The starting design is an antibody Fv set against a largely helical surface of a DUF3562 domain-containing protein from Mycobacteriaceae.

Target: MPPRAGISEQTRIAEIERRLMEQFPGISIEVLDAAVREHHSRFQASPIRDFIPLLVEKRVRQELAEASLSHPVA

Starting design: VH: QVQLVQSGAEVKKPGSSVKVSCKASGYNFTLGEYSWVRQAPGQGLEYLGYIDPYDGDTNYNEKFKGRVTITADKSTSTAYMELSSLRSEDTAVYYCARDLYLPVLNIYEAVWGQGTMVTVSS VL: DVVMTQSPLSLPVTLGQPASISCRSSQSLLSDYGLTYLNWFQQRPGQSPRRLIYKVSNRDSGVPDRFSGSGSGTDFTLKISRVEAEDVGVYYCMQDLQILRTFGQGTKLEIK

Modelled complex:
């Protein structure tokens, strides 16, 4: 049974969240955190975890990019 | 308004293959996962697997590993499921489904295609 | 594999009365972030499945408020406060935590 996210994986997820906030400064921390939690939770049972932080970052970034195209900044 | 339109019914012989298409419209095709689920006559729902068309990740139900292949074509916004070495017990309605769990966009939708009847007659 | 067990499998109900469907998972559906990935689907006769509830208790858009979901961990319930004729069909729970998504056997709701 694969282990739950370790300290290293959690640290990499936190770094991704920080980078995404810098890249998309119009997003609230609450919304970004919800996206990270949702996309990261989808990998909870994955037995191979080496690329999970990268995959989470890709999926969150995809959603953020789509949101930027859908809603003009005031 | 996401819509999923599947290809038409198929009648197949045992040992052959079938490929069912699922054309998506609405939101960006690469958002969300495209899953395949089947339902044999009078039976419940059985998950086959999914694809994430953004990065090409696939996962398959182990029961069907080696016989099922799920693919996506971004240029036509179409997902496909191919099942090989067909048997009579593969007779079922095959559904595609798109799940959107998108907190940033505030989109939480699940959309299902109309289903494709595949009949495997011996 | 996570086994999803529904009860009852057949549910005859008098029009206007409440209905309750139970779903039990063989493993906890709680993620490390405290999110619980249990969904409910309705399949009306001759139609594709339609999601009613996601993550235990969140109604999808357009789902009437007479439908509600509850539960935690391994035990979940779908309730219909007043059954209407259009509610006839088969109801499935589905776990969406594990990569291999699995469904309950289905509960056939019929009007007596």
């Amino acid at each position: 049974m694969p282990p739950r996210a370790g300290i290293s994986e959690q640290t990499r997820i936190a770094e991704i969240e920080r980078r995404l906030m810098e890249q998309f400064p119009g997003i609230s921390i609450e919304v970004l955190d919800a996206a990270v939690r949702e996309h990261h939770s989808r990998f909870q049972a994955s037995p191979i975890r080496d690329f999970i932080p990268l995959l989470v970052e890709k999926r969150v970034r995809q959603e953020l990019a789509e949101a930027s195209l859908s809603h003009p900044v005031a | 308004q996401v819509q999923l339109v599947q290809s038409g019914a198929e009648v197949k012989k045992p040992g052959s293959s079938v490929k069912v298409s699922c054309k998506a419209s609405g939101y960006n095709f690469t958002l969300g996962e495209y899953s395949w689920v089947r339902q044999a006559p009078g039976q419940g729902l059985e998950y086959l697997g999914y694809i994430d068309p953004y990065d090409g990740d696939t996962n398959y139900n182990e029961k069907f590993k080696g016989r099922v292949t799920i693919t996506a074509d971004k240029s036509t916004s179409t997902a496909y499921m191919e099942l090989s070495s067909l048997r009579s017990e593969d007779t079922a309605v095959y559904y595609c489904a798109r799940d959107l769990y998108l907190p940033v966009l505030n989109i939480y939708e699940a959309v299902w295609g109309q289903g494709t009847m595949v009949t495997v007659s011996s | 594999d996570v086994v999803m067990t529904q009860s009852p499998l057949s549910l005859p109900v008098t029009l206007g009365q409440p209905a309750s469907i139970s779903c039990r998972s063989s493993q906890s559906l709680l993620s490390d972030y405290g999110l619980t990935y249990l969904n409910w689907f309705q399949q009306r006769p001759g139609q594709s499945p339609r999601r009613l509830i996601y993550k235990v208790s969140n109604r999808d858009s357009g789902v009437p408020d007479r439908f509600s979901g509850s539960g935690s961990g391994t035990d979940f319930t779908l309730k219909i406060s007043r059954v209407e004729a259009e509610d006839v069909g088969v109801y499935y729970c589905m776990q969406d935590l594990q990569i291999l998504r699995t469904f309950g056997q289905g509960t056939k709701l019929e009007i007596k």

Binder residues are marked HC (heavy chain) or LC (light chain) and numbered sequentially along each chain; unmarked residues are the target's. CDR-H3 lies across Ala35, Glu38 and Glu63, while the other HC loops reach Lys58, Arg59, Gln62 and Glu66. The LC covers the stretch from Arg37 to Ala45. Every structure and outcome here is a computed estimate, plausible but unmeasured.

## Step 1: Lysine and histidines

Problem: HC Pro103 and LC Leu35 rest against Glu38, and LC Leu97 against Gln44. With the starting design as the reference, what does HC Pro103Lys + LC Leu35His + LC Leu97His do?

Solution: It is predicted to be severely damaging. No reliable pose emerges, so contacts cannot explain the result, and no single swap can be blamed.

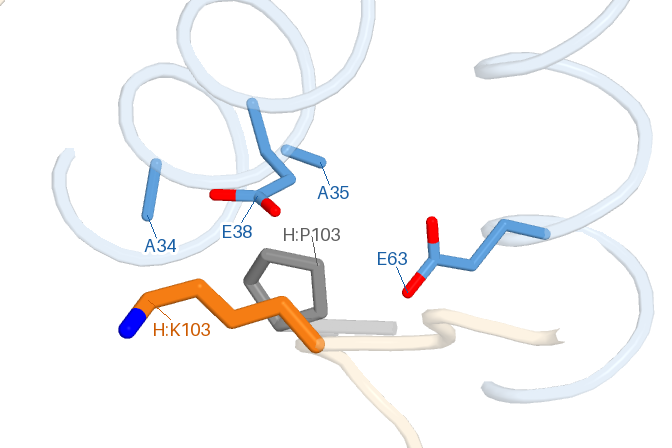
HC Pro103Lys, with the old side chain gray, the new one orange, and target Ala34, Ala35, Glu38 and Glu63 blue. The close-ups each come from a single predicted structure, whose polar contacts are dashed; the discussion ignores those that don't recur across predictions.

## Step 2: An amide in CDR-H3

Problem: HC Leu102 leans on Glu63. How does HC Leu102Asn fare?

Solution: The swap is predicted to be damaging. Asparagine only grazes Ala67 and His71, and its loop neighbours lose contact with Glu38 and Val31. Leucine probably helps seat the loop.

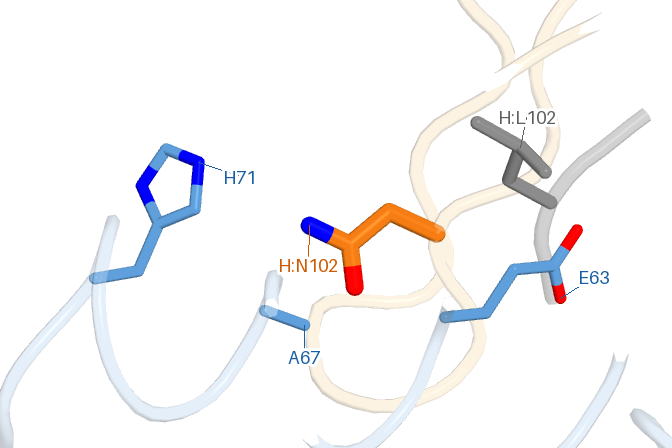
HC Leu102Asn with target Glu63, Ala67 and His71.

## Step 3: Proline to phenylalanine

Problem: HC Pro103 touches Glu38. What follows from HC Pro103Phe?

Solution: A damaging effect is predicted. Phenylalanine adds packing on Ala35 and Glu63 and a backbone hydrogen bond to Glu63, but HC Leu105 loses its own bond there and HC Tyr101 leaves Glu38. The ring may displace its neighbours.

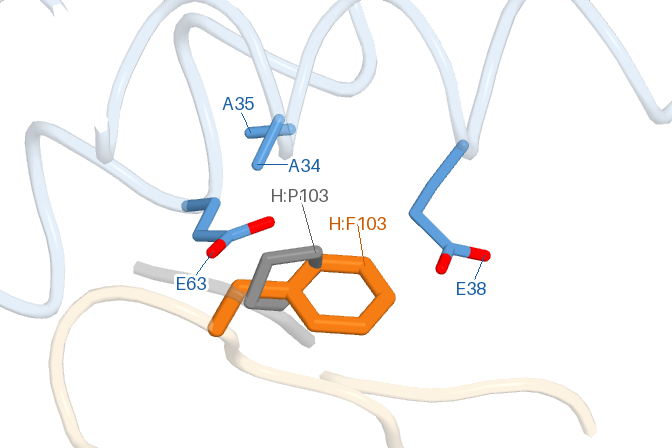
HC Pro103Phe with target Ala34, Ala35, Glu38 and Glu63.

## Step 4: A ring in CDR-H1

Problem: HC Asn28 just brushes Glu66. Does HC Asn28Phe matter?

Solution: It is predicted to be tolerated, with no real change, and is not kept. The ring settles against Glu66, apparently too peripheral a contact to help.

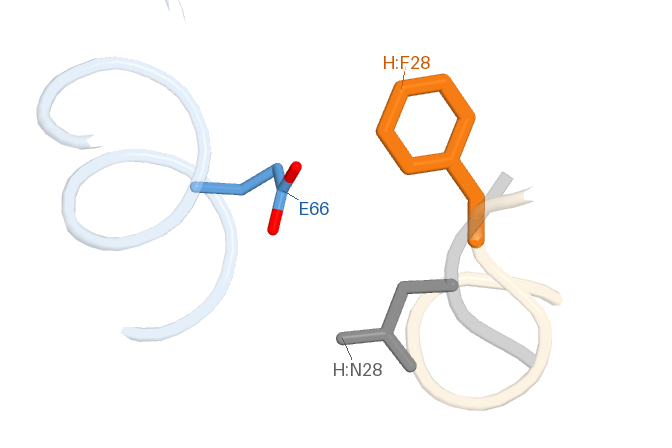
HC Asn28Phe beside target Glu66.

## Step 5: Aspartate to glutamine

Problem: HC Asp57 hardly reaches Leu55. What about HC Asp57Gln?

Solution: This swap is predicted to be tolerated, and the reference stands. Glutamine only skims Leu55 and Arg59, probably too lightly to matter.

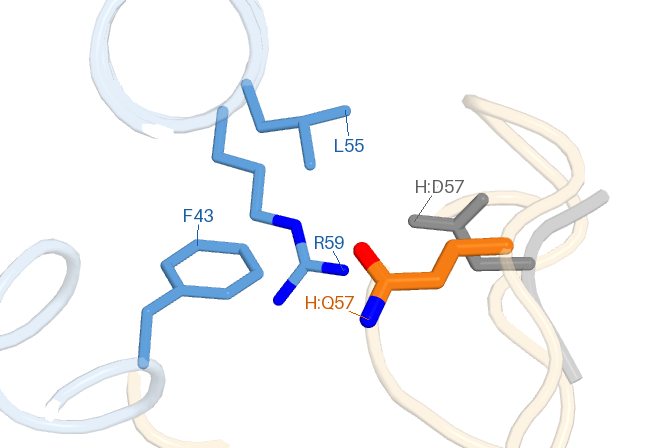
HC Asp57Gln with target Phe43, Leu55 and Arg59.

## Step 6: Across the HC loops

Problem: HC Leu31 contacts Gln62 and Glu66, HC Tyr54 grazes Gln62, and HC Pro103 meets Glu38. How does HC Leu31Arg + HC Tyr54Phe + HC Pro103Val compare?

Solution: The combination is predicted to be damaging. Arginine forms a salt bridge with Glu66, phenylalanine meets Lys58 and Gln62, and valine reaches Ala34 and Ala35. Bonds lost elsewhere, to Lys58, Glu63 and Gln44, may outweigh these gains.

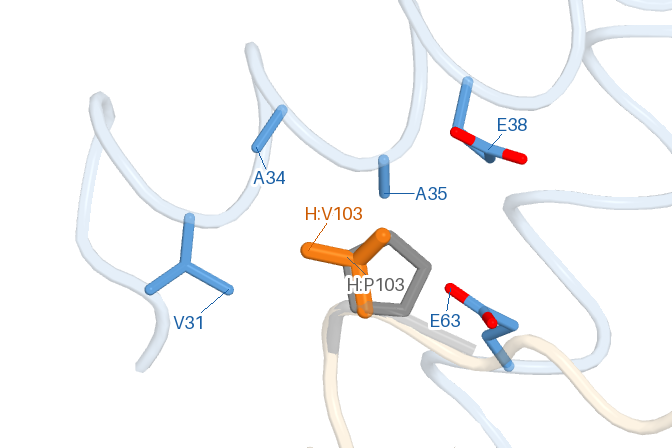
HC Pro103Val with target Ala34, Ala35, Glu38 and Glu63.

## Step 7: Both CDR3 loops

Problem: HC Val104 touches Val31, Ala35 and Glu63, HC Leu105 touches Glu66 and Ala67, and both hydrogen-bond through their backbones to Glu63. LC Ile99 brushes Ser46. What comes of HC Val104Trp + HC Leu105Glu + LC Ile99Tyr?

Solution: Together they are predicted to be damaging. Tryptophan adds Leu64 and tyrosine bonds to His39, but glutamate scarcely touches Ala67, and both backbone bonds disappear. An acid plausibly sits poorly near Glu63 and Glu66, though its effect is not isolated.

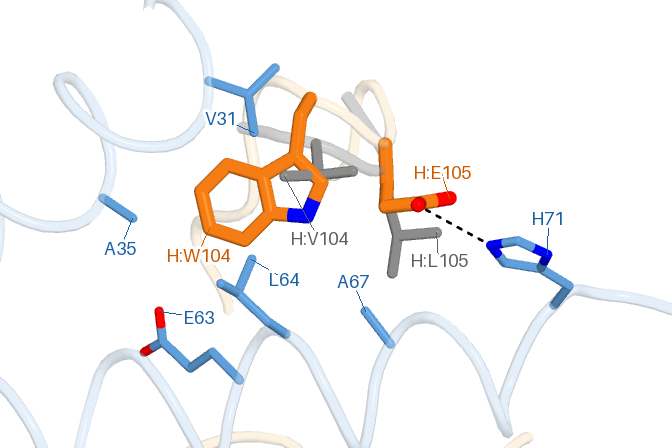
HC Val104Trp + HC Leu105Glu near target Val31, Glu63 and Ala67, with the old binder laid onto the new pose.

## Step 8: Leucine to tyrosine

Problem: HC Leu31 lies against Gln62 and Glu66. What does HC Leu31Tyr bring?

Solution: The prediction is that it is damaging. Tyrosine keeps both contacts and bonds to the Gln62 backbone, yet the salt bridges from HC Glu33 to Arg59 and HC Asp55 to Lys58 break. Its bulk may shift the surrounding loops.

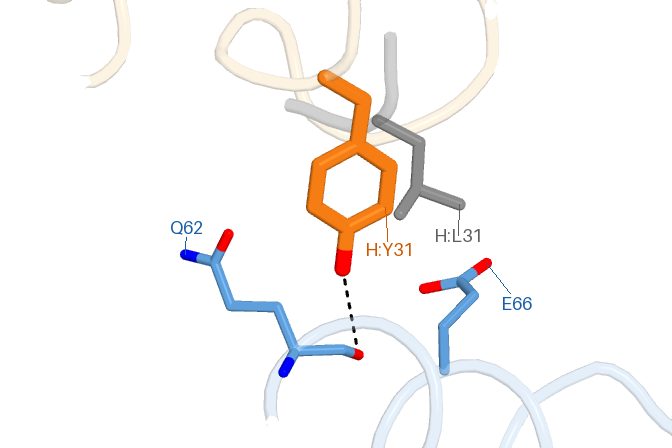
HC Leu31Tyr with target Gln62 and Glu66.

## Step 9: Proline to valine

Problem: HC Pro103 sits on Glu38. What does HC Pro103Val do alone?

Solution: It is predicted to be advantageous, and this design becomes the reference. Valine fits against Ala34 and Ala35 and bonds through its backbone to Glu63, while HC Val104 trades Val31 for Ile27 and HC Asp55 leaves Lys58. Valine has the backbone NH that proline lacks and probably crowds the loop less than phenylalanine.

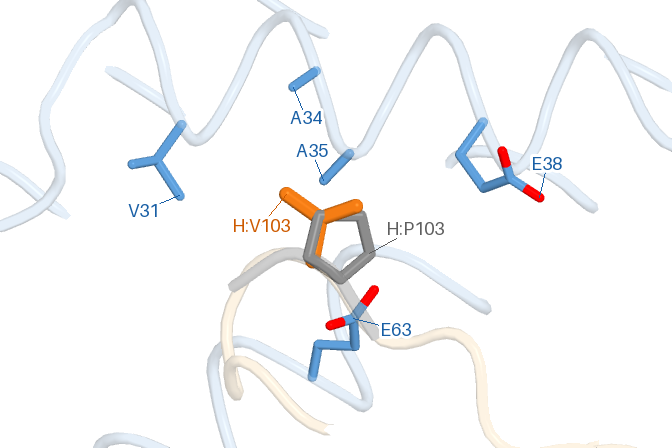
HC Pro103Val with target Val31, Ala34, Ala35, Glu38 and Glu63.

## Step 10: Removing a hydroxyl

Problem: HC Tyr54 now rests on Lys58 and Gln62. How does HC Tyr54Phe fare?

Solution: It is predicted to be tolerated, leaving the reference unchanged. Both contacts persist, so the hydroxyl seems dispensable. This variant differs from step 6 only by HC Leu31Arg, which implicates the arginine there.

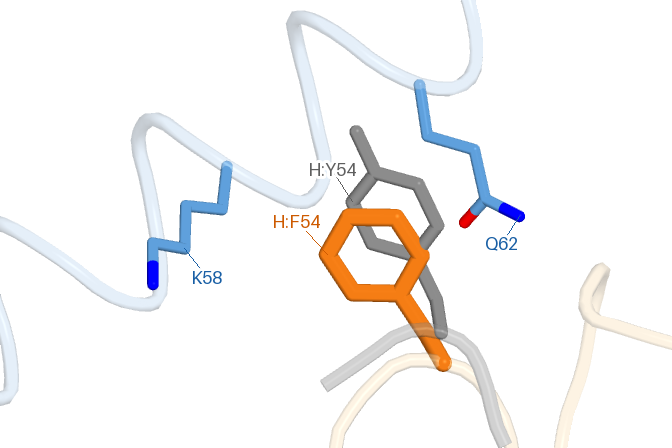
HC Tyr54Phe with target Lys58 and Gln62.

## Step 11: Aspartate to asparagine

Problem: HC Asp52 presses against Arg59 and forms a salt bridge with it. What is the effect of HC Asp52Asn?

Solution: The swap is predicted to be advantageous and is carried forward. Asparagine keeps the packing but gives up the salt bridge, so the contacts do not explain the gain.

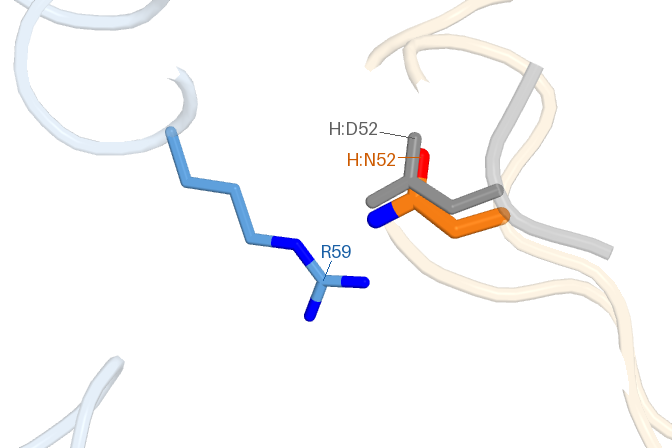
HC Asp52Asn beside target Arg59.

## Step 12: Valines and a proline

Problem: HC Asp57 now pairs with Arg59, LC Leu30 grazes Gln44, and LC Leu100 has no lasting target contact. What happens with HC Asp57Val + LC Leu30Val + LC Leu100Pro?

Solution: Predicted to be advantageous, the whole set enters the reference. HC Val57 trades the salt bridge for packing against Leu55, while the swapped LC residues gain no contacts. Nearby, LC Ser31 bonds to Ser41 and LC Leu97 meets Gln44. The nonpolar match with Leu55 may help, but the credit cannot be divided.

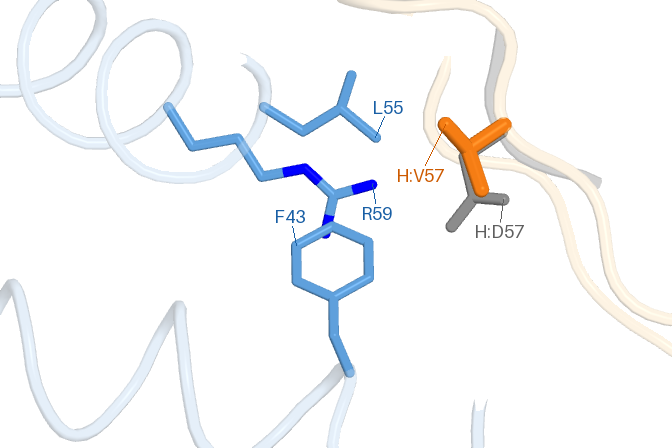
HC Asp57Val with target Phe43, Leu55 and Arg59.

## Step 13: Adding a methyl

Problem: LC Ser31 hydrogen-bonds to Ser41. Does LC Ser31Thr make a difference?

Solution: It is predicted to be tolerated, without benefit, so serine stays. Threonine keeps the bond and touches Ser41 and Gln44, but LC Leu97 leaves Gln44, perhaps an even exchange.

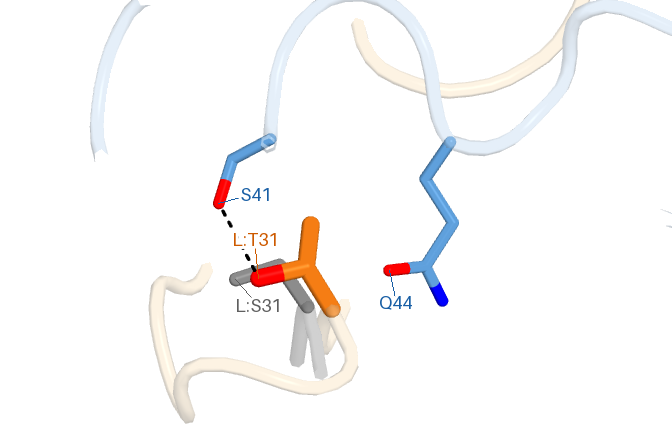
LC Ser31Thr with target Ser41 and Gln44.

## Step 14: Tyrosine to leucine

Problem: HC Tyr54 lies on Lys58 and Gln62. What does HC Tyr54Leu do?

Solution: The swap is predicted to be tolerated, and the reference holds. Leucine covers both residues plus Arg59, although HC Thr30 loses its backbone bond to Gln62. An aromatic ring appears unnecessary here.

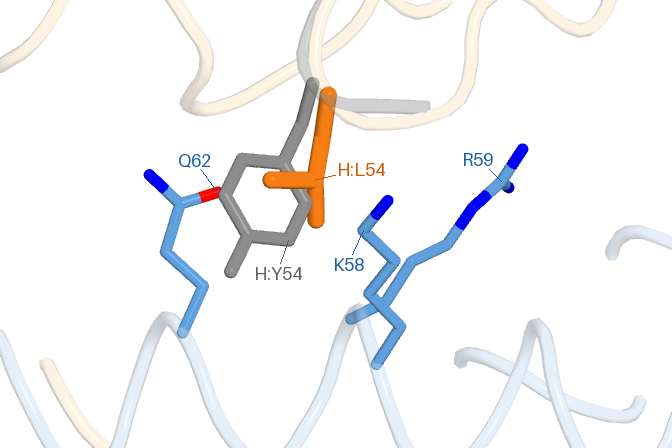
HC Tyr54Leu with target Lys58, Arg59 and Gln62.

## Step 15: CDR-H2 with CDR-H3

Problem: HC Asp55 touches Leu55 and Lys58 and pairs with Arg59. HC Val103 covers Ala34 and Ala35, HC Leu105 covers Glu63, Glu66 and Ala67, and both bond to Glu63. How does HC Asp55Ile + HC Val103Leu + HC Leu105Thr compare?

Solution: This set is predicted to be damaging. HC Leu103 keeps valine's contacts and adds Glu38, but isoleucine meets Lys58 and Arg59 without a salt bridge, and threonine retains only Ala67. The lost bonds to Arg59 and Glu63 are plausible causes.

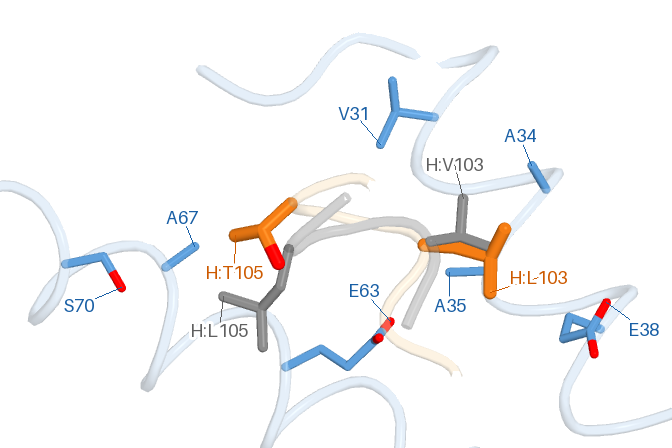
HC Val103Leu + HC Leu105Thr with target Ala34, Ala35, Glu38, Glu63 and Ala67.

## Step 16: CDR-H3 with CDR-L1

Problem: HC Val104 sits among Ile27, Glu63 and Leu64, LC Ser31 bonds to Ser41, and LC Tyr33 leans on Arg37 and bonds to His40. What follows from HC Val104Glu + LC Ser31Thr + LC Tyr33Leu?

Solution: The combination is predicted to be severely damaging, and no dependable pose is found. Since threonine alone is tolerated, suspicion falls on placing an acid in a largely nonpolar patch beside Glu63, on removing the tyrosine, or on both.

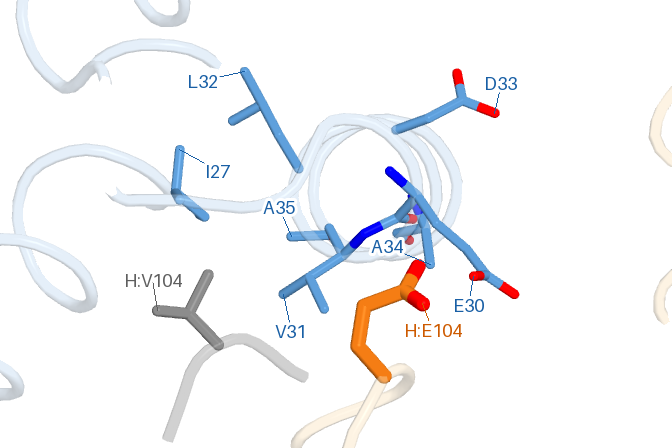
HC Val104Glu, laid onto the earlier design's pose, near target Ile27, Val31 and Ala35.

## What the target wants

The best design carries HC Asp52Asn + HC Asp57Val + HC Pro103Val + LC Leu30Val + LC Leu100Pro and is predicted to be far better than the start.

Final design: VH: QVQLVQSGAEVKKPGSSVKVSCKASGYNFTLGEYSWVRQAPGQGLEYLGYINPYDGVTNYNEKFKGRVTITADKSTSTAYMELSSLRSEDTAVYYCARDLYLVVLNIYEAVWGQGTMVTVSS VL: DVVMTQSPLSLPVTLGQPASISCRSSQSLVSDYGLTYLNWFQQRPGQSPRRLIYKVSNRDSGVPDRFSGSGSGTDFTLKISRVEAEDVGVYYCMQDLQIPRTFGQGTKLEIK

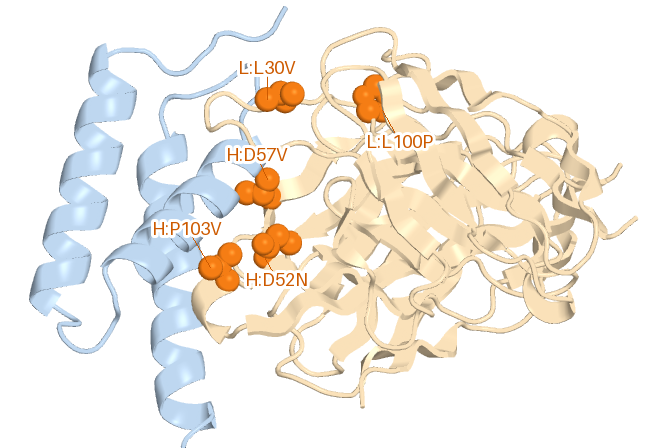
The final complex, with the target pale blue, the binder pale orange and side chains that differ from the start as orange spheres.

The predictions favor a nonpolar CDR-H3, with HC Leu102, HC Val103, HC Val104 and HC Leu105 against the helices and the last three bonding through their backbones to Glu63. Beside it, they favor HC Leu31 on Gln62 and Glu66, neutral HC Asn52 on Arg59, and possibly HC Val57 on Leu55, with HC Asp55 supplying a salt bridge. HC position 54 accepts tyrosine, phenylalanine or leucine.

The modelled LC interface is more polar. It has a small hydroxyl side chain at LC position 31 for Ser41, LC Tyr33 for His40, LC Tyr37 and LC Lys55 for Glu38, and LC Asp96 for Arg42.

The predictions disfavor large side chains at HC positions 31 and 103, asparagine at HC position 102 and, on the weaker evidence of combined swaps, charges at HC positions 103 to 105. Above all, they favor side chains that fit the target while leaving the backbone bonds to Glu63 intact.